The binder covered a mostly helical surface of a DUF4268 domain-containing protein from Cytophagales, where hydrophobic and aromatic side chains lay between charged ones.

Target sequence: MFSRDEAKAWNERFYTLFGTYMRRHQPQAEGARQWLNYRTGVKDIFFRIEAGGKGALAAIDIQHTDEGVRQLFWEQFEEFKKMLELQTGPLLWEPAYTLDSGRPIARLYQKLEGVSLYREDDWHQIFPFFEKYLLGFDAFWADFREAFIDLAE

Starting binder, a 74-residue minibinder: SALEDFRKALATGDKDDLVNAMFDQFGAKGPKEAMEAFIEAFKAIPKSKFSKPELELVRIFLKINGYDIKEVLK

The predicted pose of the binder on its target:
């Protein structure tokens, strides 16, 4: 088990190397700029990657505090499900995902099980997994972001 | 092919071409012949041309394919 400082150092090293791994790709979607702090251009819509001791996850998070607004964006993503999954493959669609903080969000995601950020030998599996989903999310966003920006207005 | 593209990138002698070719193969174990070509190309490039993160990624890639970077660089 790692101390808090050790875990922080592992996370920093992991994401530094992942950023370097992704250097050959540029986001296609207007305004996105970078992979690790991806800018969707829509408030409370995020593309997330998470890795820890129990696996890795790639997600689109719809995290509006207002449940009605969150439902509105959820329904818009449902209208585009076929187009999104054409880029990513099948996703898990969870309209009521509870974060560790207790915060309710909607989450469209996939998991890579049996890997750990704290096992360096797993990184060769985690990096391509994150790459696949970030590229897929970005390709979808490049084509369809306007529909979500318009909805936000 | 992926193997042919990999070997072509290694032949340029350019550090960025080698590293990018490695990234394209990062999740897969390469055949021994391809790894020997990678190692030969890696040894021919001065280590000063690589960033610390790049050298760490080379080390991880070598390790997954059964090679120790310290032995490679002897």
């Amino acid at each position: 088990m790692f101390s808090r400082d050790e875990a922080k150092a592992w996370n920093e090293r992991f994401y530094t190397l992942f950023g370097t791994y992704m250097r050959r790709h540029q986001p296609q979607a207007e305004g996105a700029r970078q992979w690790l702090n991806y800018r969707t251009g829509v408030k409370d819509i995020f593309f997330r990657i998470e890795a820890g001791g129990k696996g890795a996850l790639a997600a689109i998070d719809i995290q509006h505090t207002d449940e009605g607004v969150r439902q509105l964006f959820w329904e818009q993503f449902e209208e585009f499900k076929k187009m999104l999954e054409l880029q990513t493959g099948p996703l898990l669609w969870e309209p009521a995902y509870t974060l560790d903080s207790g915060r309710p969000i909607a989450r469209l995601y996939q998991k890579l099980e049996g890997v750990s950020l704290y096992r360096e030998d797993d990184w060769h599996q985690i990096f391509p997994f994150f790459e696949k989903y970030l590229l897929g999310f970005d390709a979808f966003w490049a084509d369809f972001r306007e529909a979500f920006i318009d909805l936000a207005e | 092919s992926a193997l042919e593209d990999f070997r072509k990138a290694l032949a340029t002698g350019d550090k960025d071409d080698l590293v990018n070719a490695m990234f394209d193969q990062f999740g897969a174990k390469g055949p021994k012949e391809a790894m020997e070509a990678f190692i030969e190309a890696f040894k021919a490039i001065p280590k000063s041309k690589f960033s610390k993160p790049e050298l760490e990624l080379v080390r991880i890639f070598l390790k997954i394919n059964g090679y120790d970077i310290k032995e490679v660089l002897k």

All structures and effects on binding described here came from computation, not experiment.

The binder's helix 2 lay against target T20, Y21, R23 and R24, and its F26, in the following loop, touched target Y21, H124 and F127. Its helix 4 packed against target L17, T20, W123 and F127 and formed salt bridges to R13, R23, E120 and D121.

When I64R was introduced, predicted binding improved. In helix 4, the isoleucine had packed against target D121 and H124. The arginine left D121 but kept H124 and hydrogen-bonded to it, so a long polar side chain may suit this spot. Although binder N20 and F23 lost contact with target R23, the mutation was kept.

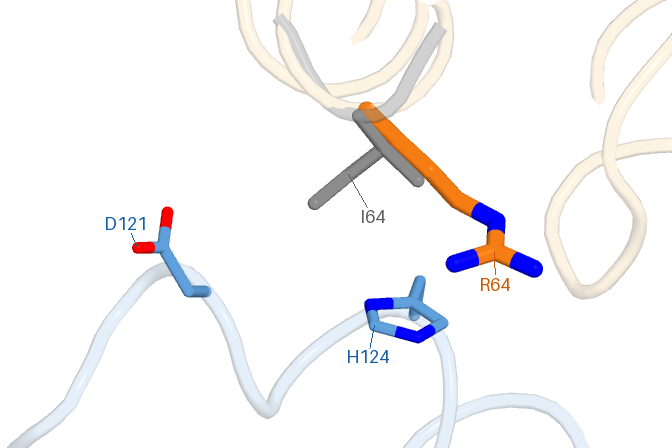
I64R beside target D121 and H124, with the old side chain gray, the new one orange and target residues blue. Each close-up shows one of several predicted models, with close polar atoms joined by dashes; a bond that most other predictions lack is treated as absent in the text.

R59Q/I60H gave what was probably a far worse binder, with no reliable modelled pose. In helix 4, R59 had formed a salt bridge to target E120, and I60 had packed against E120 and W123. Losing either the charge or the hydrophobic packing could have been responsible.

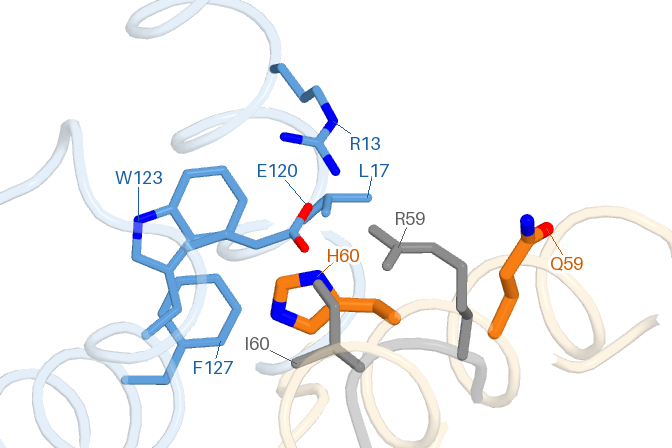
R59Q/I60H laid onto the earlier pose, near target R13, E120 and W123.

Against F23W/L57M, the best design so far remained much the better predicted binder. Binder F23 had rested on target T20, Y21 and R24, and L57 on L17, T20 and F127. Both replacements were hydrophobic, yet the mutant could not be placed confidently, suggesting that shape mattered at one or both positions.

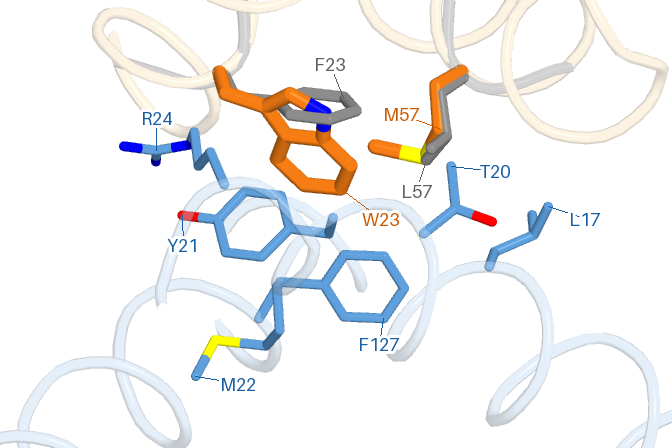
F23W/L57M laid onto the earlier pose, near target L17, T20, Y21 and F127.

With L57S/R59Y, predicted binding weakened sharply, and no dependable pose emerged. A small polar serine would cover target L17 and F127 poorly, and tyrosine could not replace the salt bridge to E120, but the two effects were not separated.

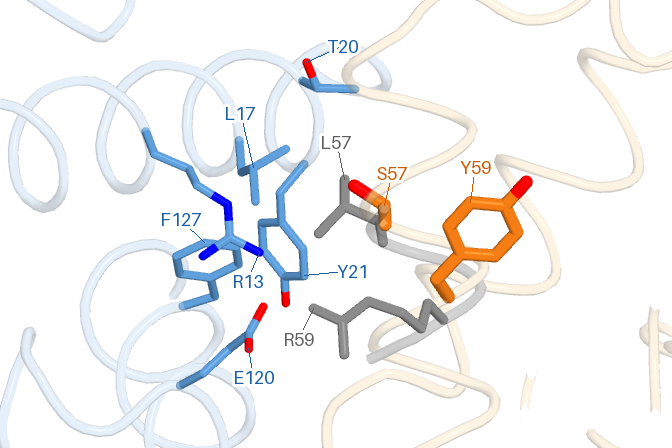
L57S/R59Y with target R13, L17, T20, E120 and F127.

E56Y was a worse binder by prediction. The helix 4 glutamate had paired with target R13 and packed on L17. The mutant adopted a different pose, its tyrosine lying against target F80, F144, E146 and A147 and hydrogen-bonding to D150. These contacts apparently did not make up for the original arrangement.

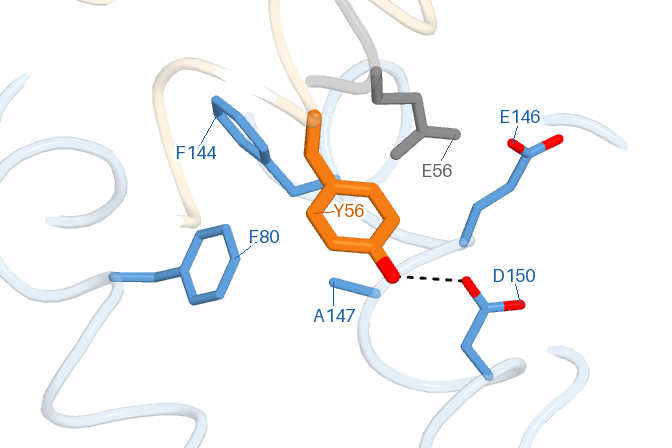
E56Y by target F80, F144 and D150, with the old binder laid onto the new pose.

F23V/F26R left the best design so far well ahead in computed binding, and its own pose was uncertain. The two phenylalanines had flanked target Y21. Shrinking one and making the other charged presumably undid that aromatic packing, though neither change could be blamed alone.

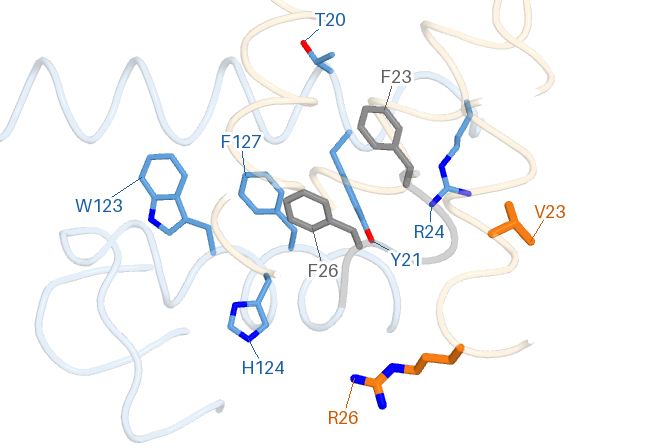
F23V/F26R laid onto the earlier pose, near target Y21, R24, H124 and F127.

Introducing F26Q/E56D greatly weakened predicted binding and left no trustworthy pose. Glutamine offered no ring to target Y21, H124 and F127, while aspartate kept the negative charge but may have been too short to reach R13.

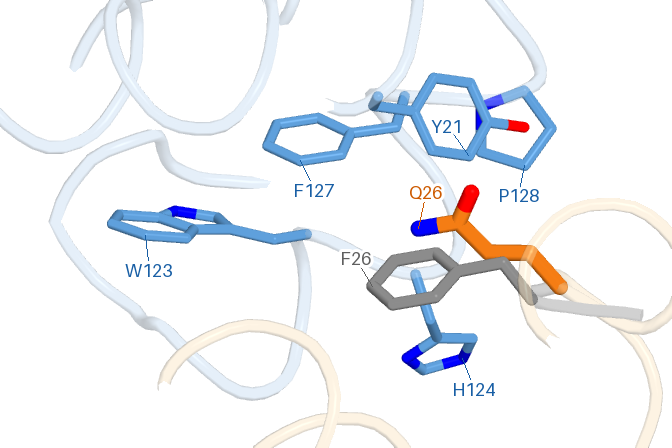
F26Q laid onto the earlier pose, near target Y21, H124 and F127.

E54Q/R64S produced a much poorer predicted binder. In helix 4, E54 had formed a salt bridge with target R23, whereas the neutral glutamine made no lasting contact. S64 still touched target H124 but without the hydrogen bond, and binder F23 slipped off target T20. Any of these losses could have contributed.

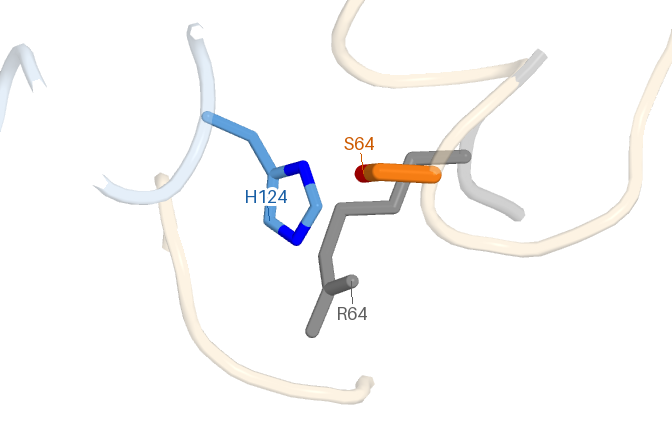
R64S next to target H124.

R59V fell far short of the best design so far in the model, which found no convincing pose. This single mutation isolated position 59. The arginine's salt bridge to target E120, which valine cannot make, probably outweighed any repulsion from nearby R13.

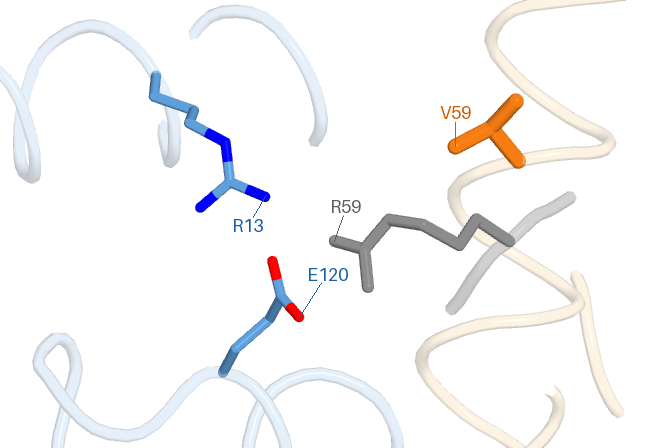
R59V laid onto the earlier pose, with target R13 and E120.

When E54N was introduced, predicted binding dropped steeply and the pose became unreliable. Asparagine is shorter than glutamate and uncharged. Together with the earlier glutamine mutant, this suggested that target R23 needed a negatively charged partner here.

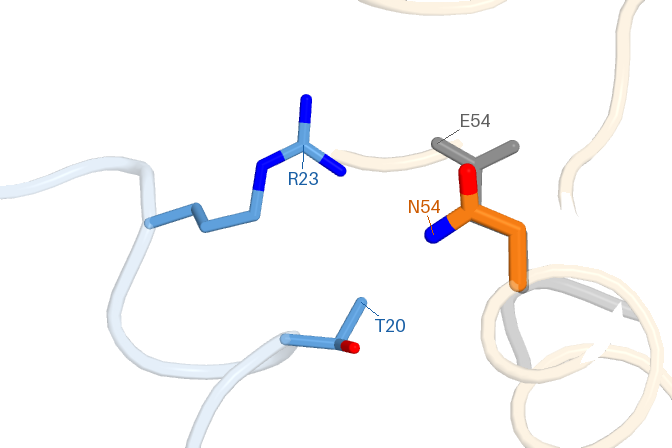
E54N with target T20 and R23.

E56M was probably a far weaker binder, with no well-defined modelled pose. Methionine might have preserved the packing on target L17, but not the salt bridge to R13, pointing to the charge as an important part of the glutamate's role.

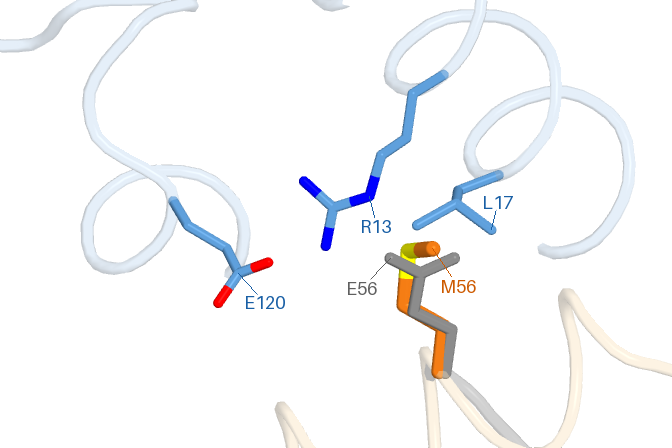
E56M laid onto the earlier pose, with target R13, L17 and E120.

With T12S/P53D, the best design so far was outperformed in predicted binding. Position 12, in helix 1, made no steady target contact before or after. In helix 4, P53 had packed on target T20, while D53 packed on L17. Binder N20 and F23 also regained their contacts with target R23. A slight reseating may have helped, but neither mutation was tested alone, and both were carried forward.

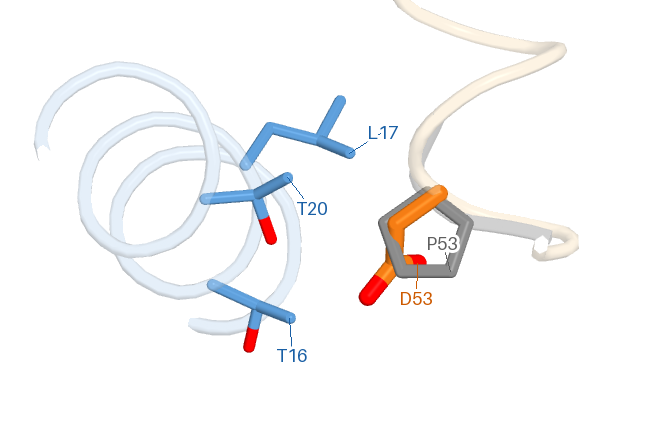
P53D with target T16, L17 and T20.

Introducing E56K weakened predicted binding greatly. The lysine still packed on target L17, but the salt bridge to R13 was gone, and binder N20 and F23 again let go of target R23. Reversing the charge removed the like-charge pairing with target E120, yet attraction to R13 seemed to matter more.

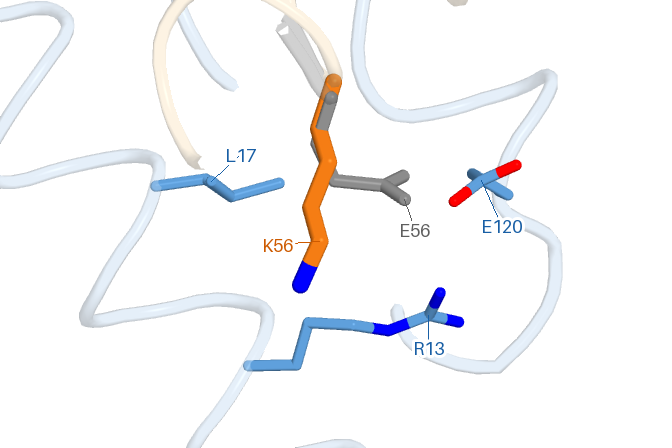
E56K with target R13, L17 and E120.

V19L/G30Q made a better binder by prediction. In helix 2, V19 had packed on target R23, which L19 only grazed, and loop position 30 had no persistent target contact with either residue. Binder N20 and F23 lost their R23 contacts too. The contacts did not explain the gain. Both mutations were kept.

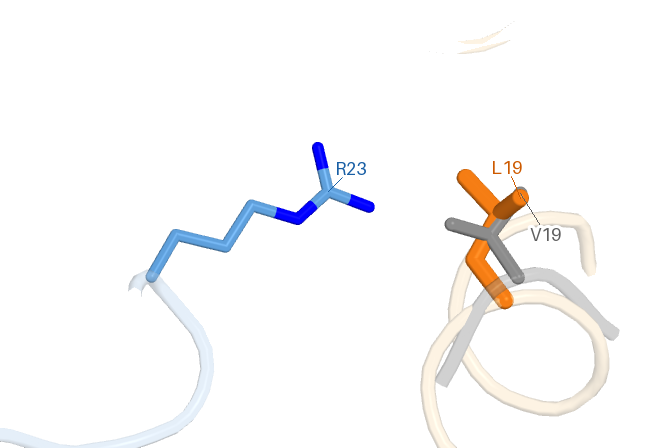
V19L beside target R23.

Compared with F26V, the best design so far was much the stronger predicted binder. The valine still touched target Y21 and H124, but met P128 instead of F127. Like the earlier arginine and glutamine, it lacked a ring, suggesting that this aromatic patch favored a broad, flat partner.

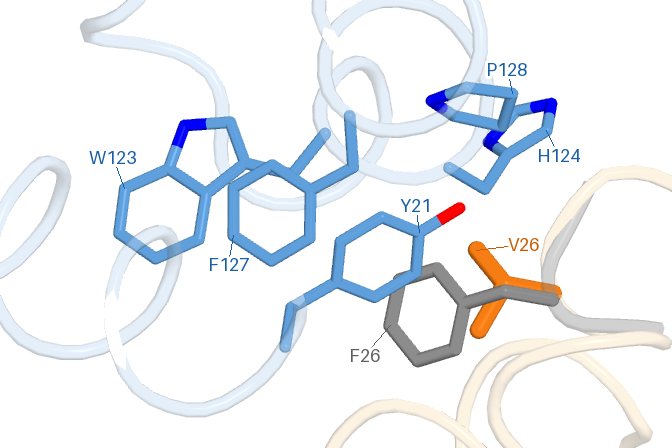
F26V with target Y21, H124, F127 and P128.

When F23Y/I60L was introduced, predicted binding stayed about the same. Y23 kept target Y21 and R24 but lost T20, and L60 packed on E120 and W123 as isoleucine had. Binder N20 gained a backbone hydrogen bond with target R24, while binder D53 and L57 picked up target T20 and Y21, respectively. These conservative changes seemed tolerated together, but were not adopted.

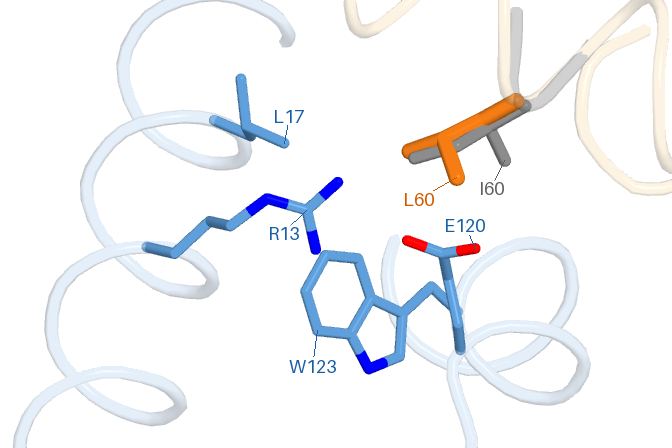
I60L with target R13, L17, E120 and W123.

L57A/R64E gave a far worse predicted binder. Where leucine had covered target L17, T20 and F127, alanine scarcely reached L17, and binder D53 lost L17 as well. E64 packed on target H124 and hydrogen-bonded to it, a bond R64 had by then lost. New contacts from binder F26 to target P128, and between the backbones of binder G27 and target H124, did not compensate. Lost hydrophobic packing was a plausible cause, though the charge reversal near target D121 may also have hurt.

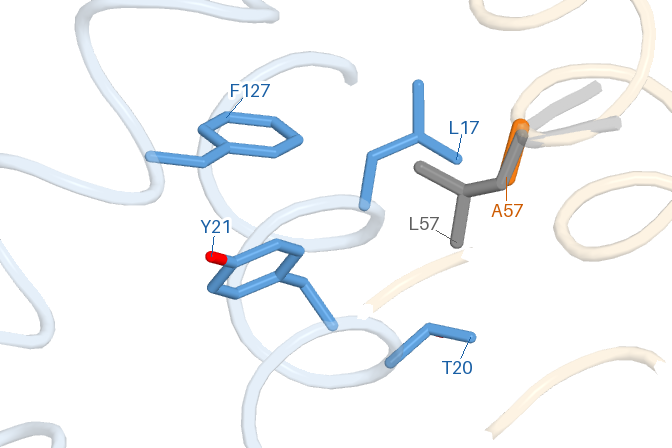
L57A with target L17, T20, Y21 and F127.

The best design overall carried T12S/V19L/G30Q/P53D/I64R. It had a confidently modelled interface and was predicted to bind far better than the starting design.

Final sequence: SALEDFRKALASGDKDDLLNAMFDQFGAKQPKEAMEAFIEAFKAIPKSKFSKDELELVRIFLKRNGYDIKEVLK

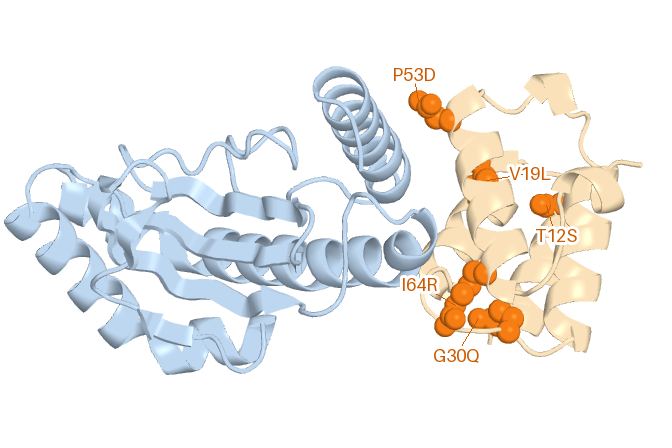
The final complex, with the target pale blue, the binder pale orange and the side chains that differ from the start as orange spheres.

For this target, the predictions favored a hydrophobic center bordered by matched charges. The center was best served by phenylalanine at binder position 26, against target Y21, H124 and F127, and probably by leucine at 57, against L17, T20 and F127, although 57 was only ever changed in pairs. Phenylalanine or tyrosine at 23 and isoleucine or leucine at 60 appeared acceptable. Around this, the predictions favored glutamates at binder 54 and 56, facing target R23 and R13, and arginine at 59, facing E120. Arginine at 64, against target H124, beat isoleucine, though its hydrogen bond did not persist. The changes to avoid, by these predictions, were neutralizing or reversing the charges at 54, 56 and 59, and putting small or polar side chains into the hydrophobic center.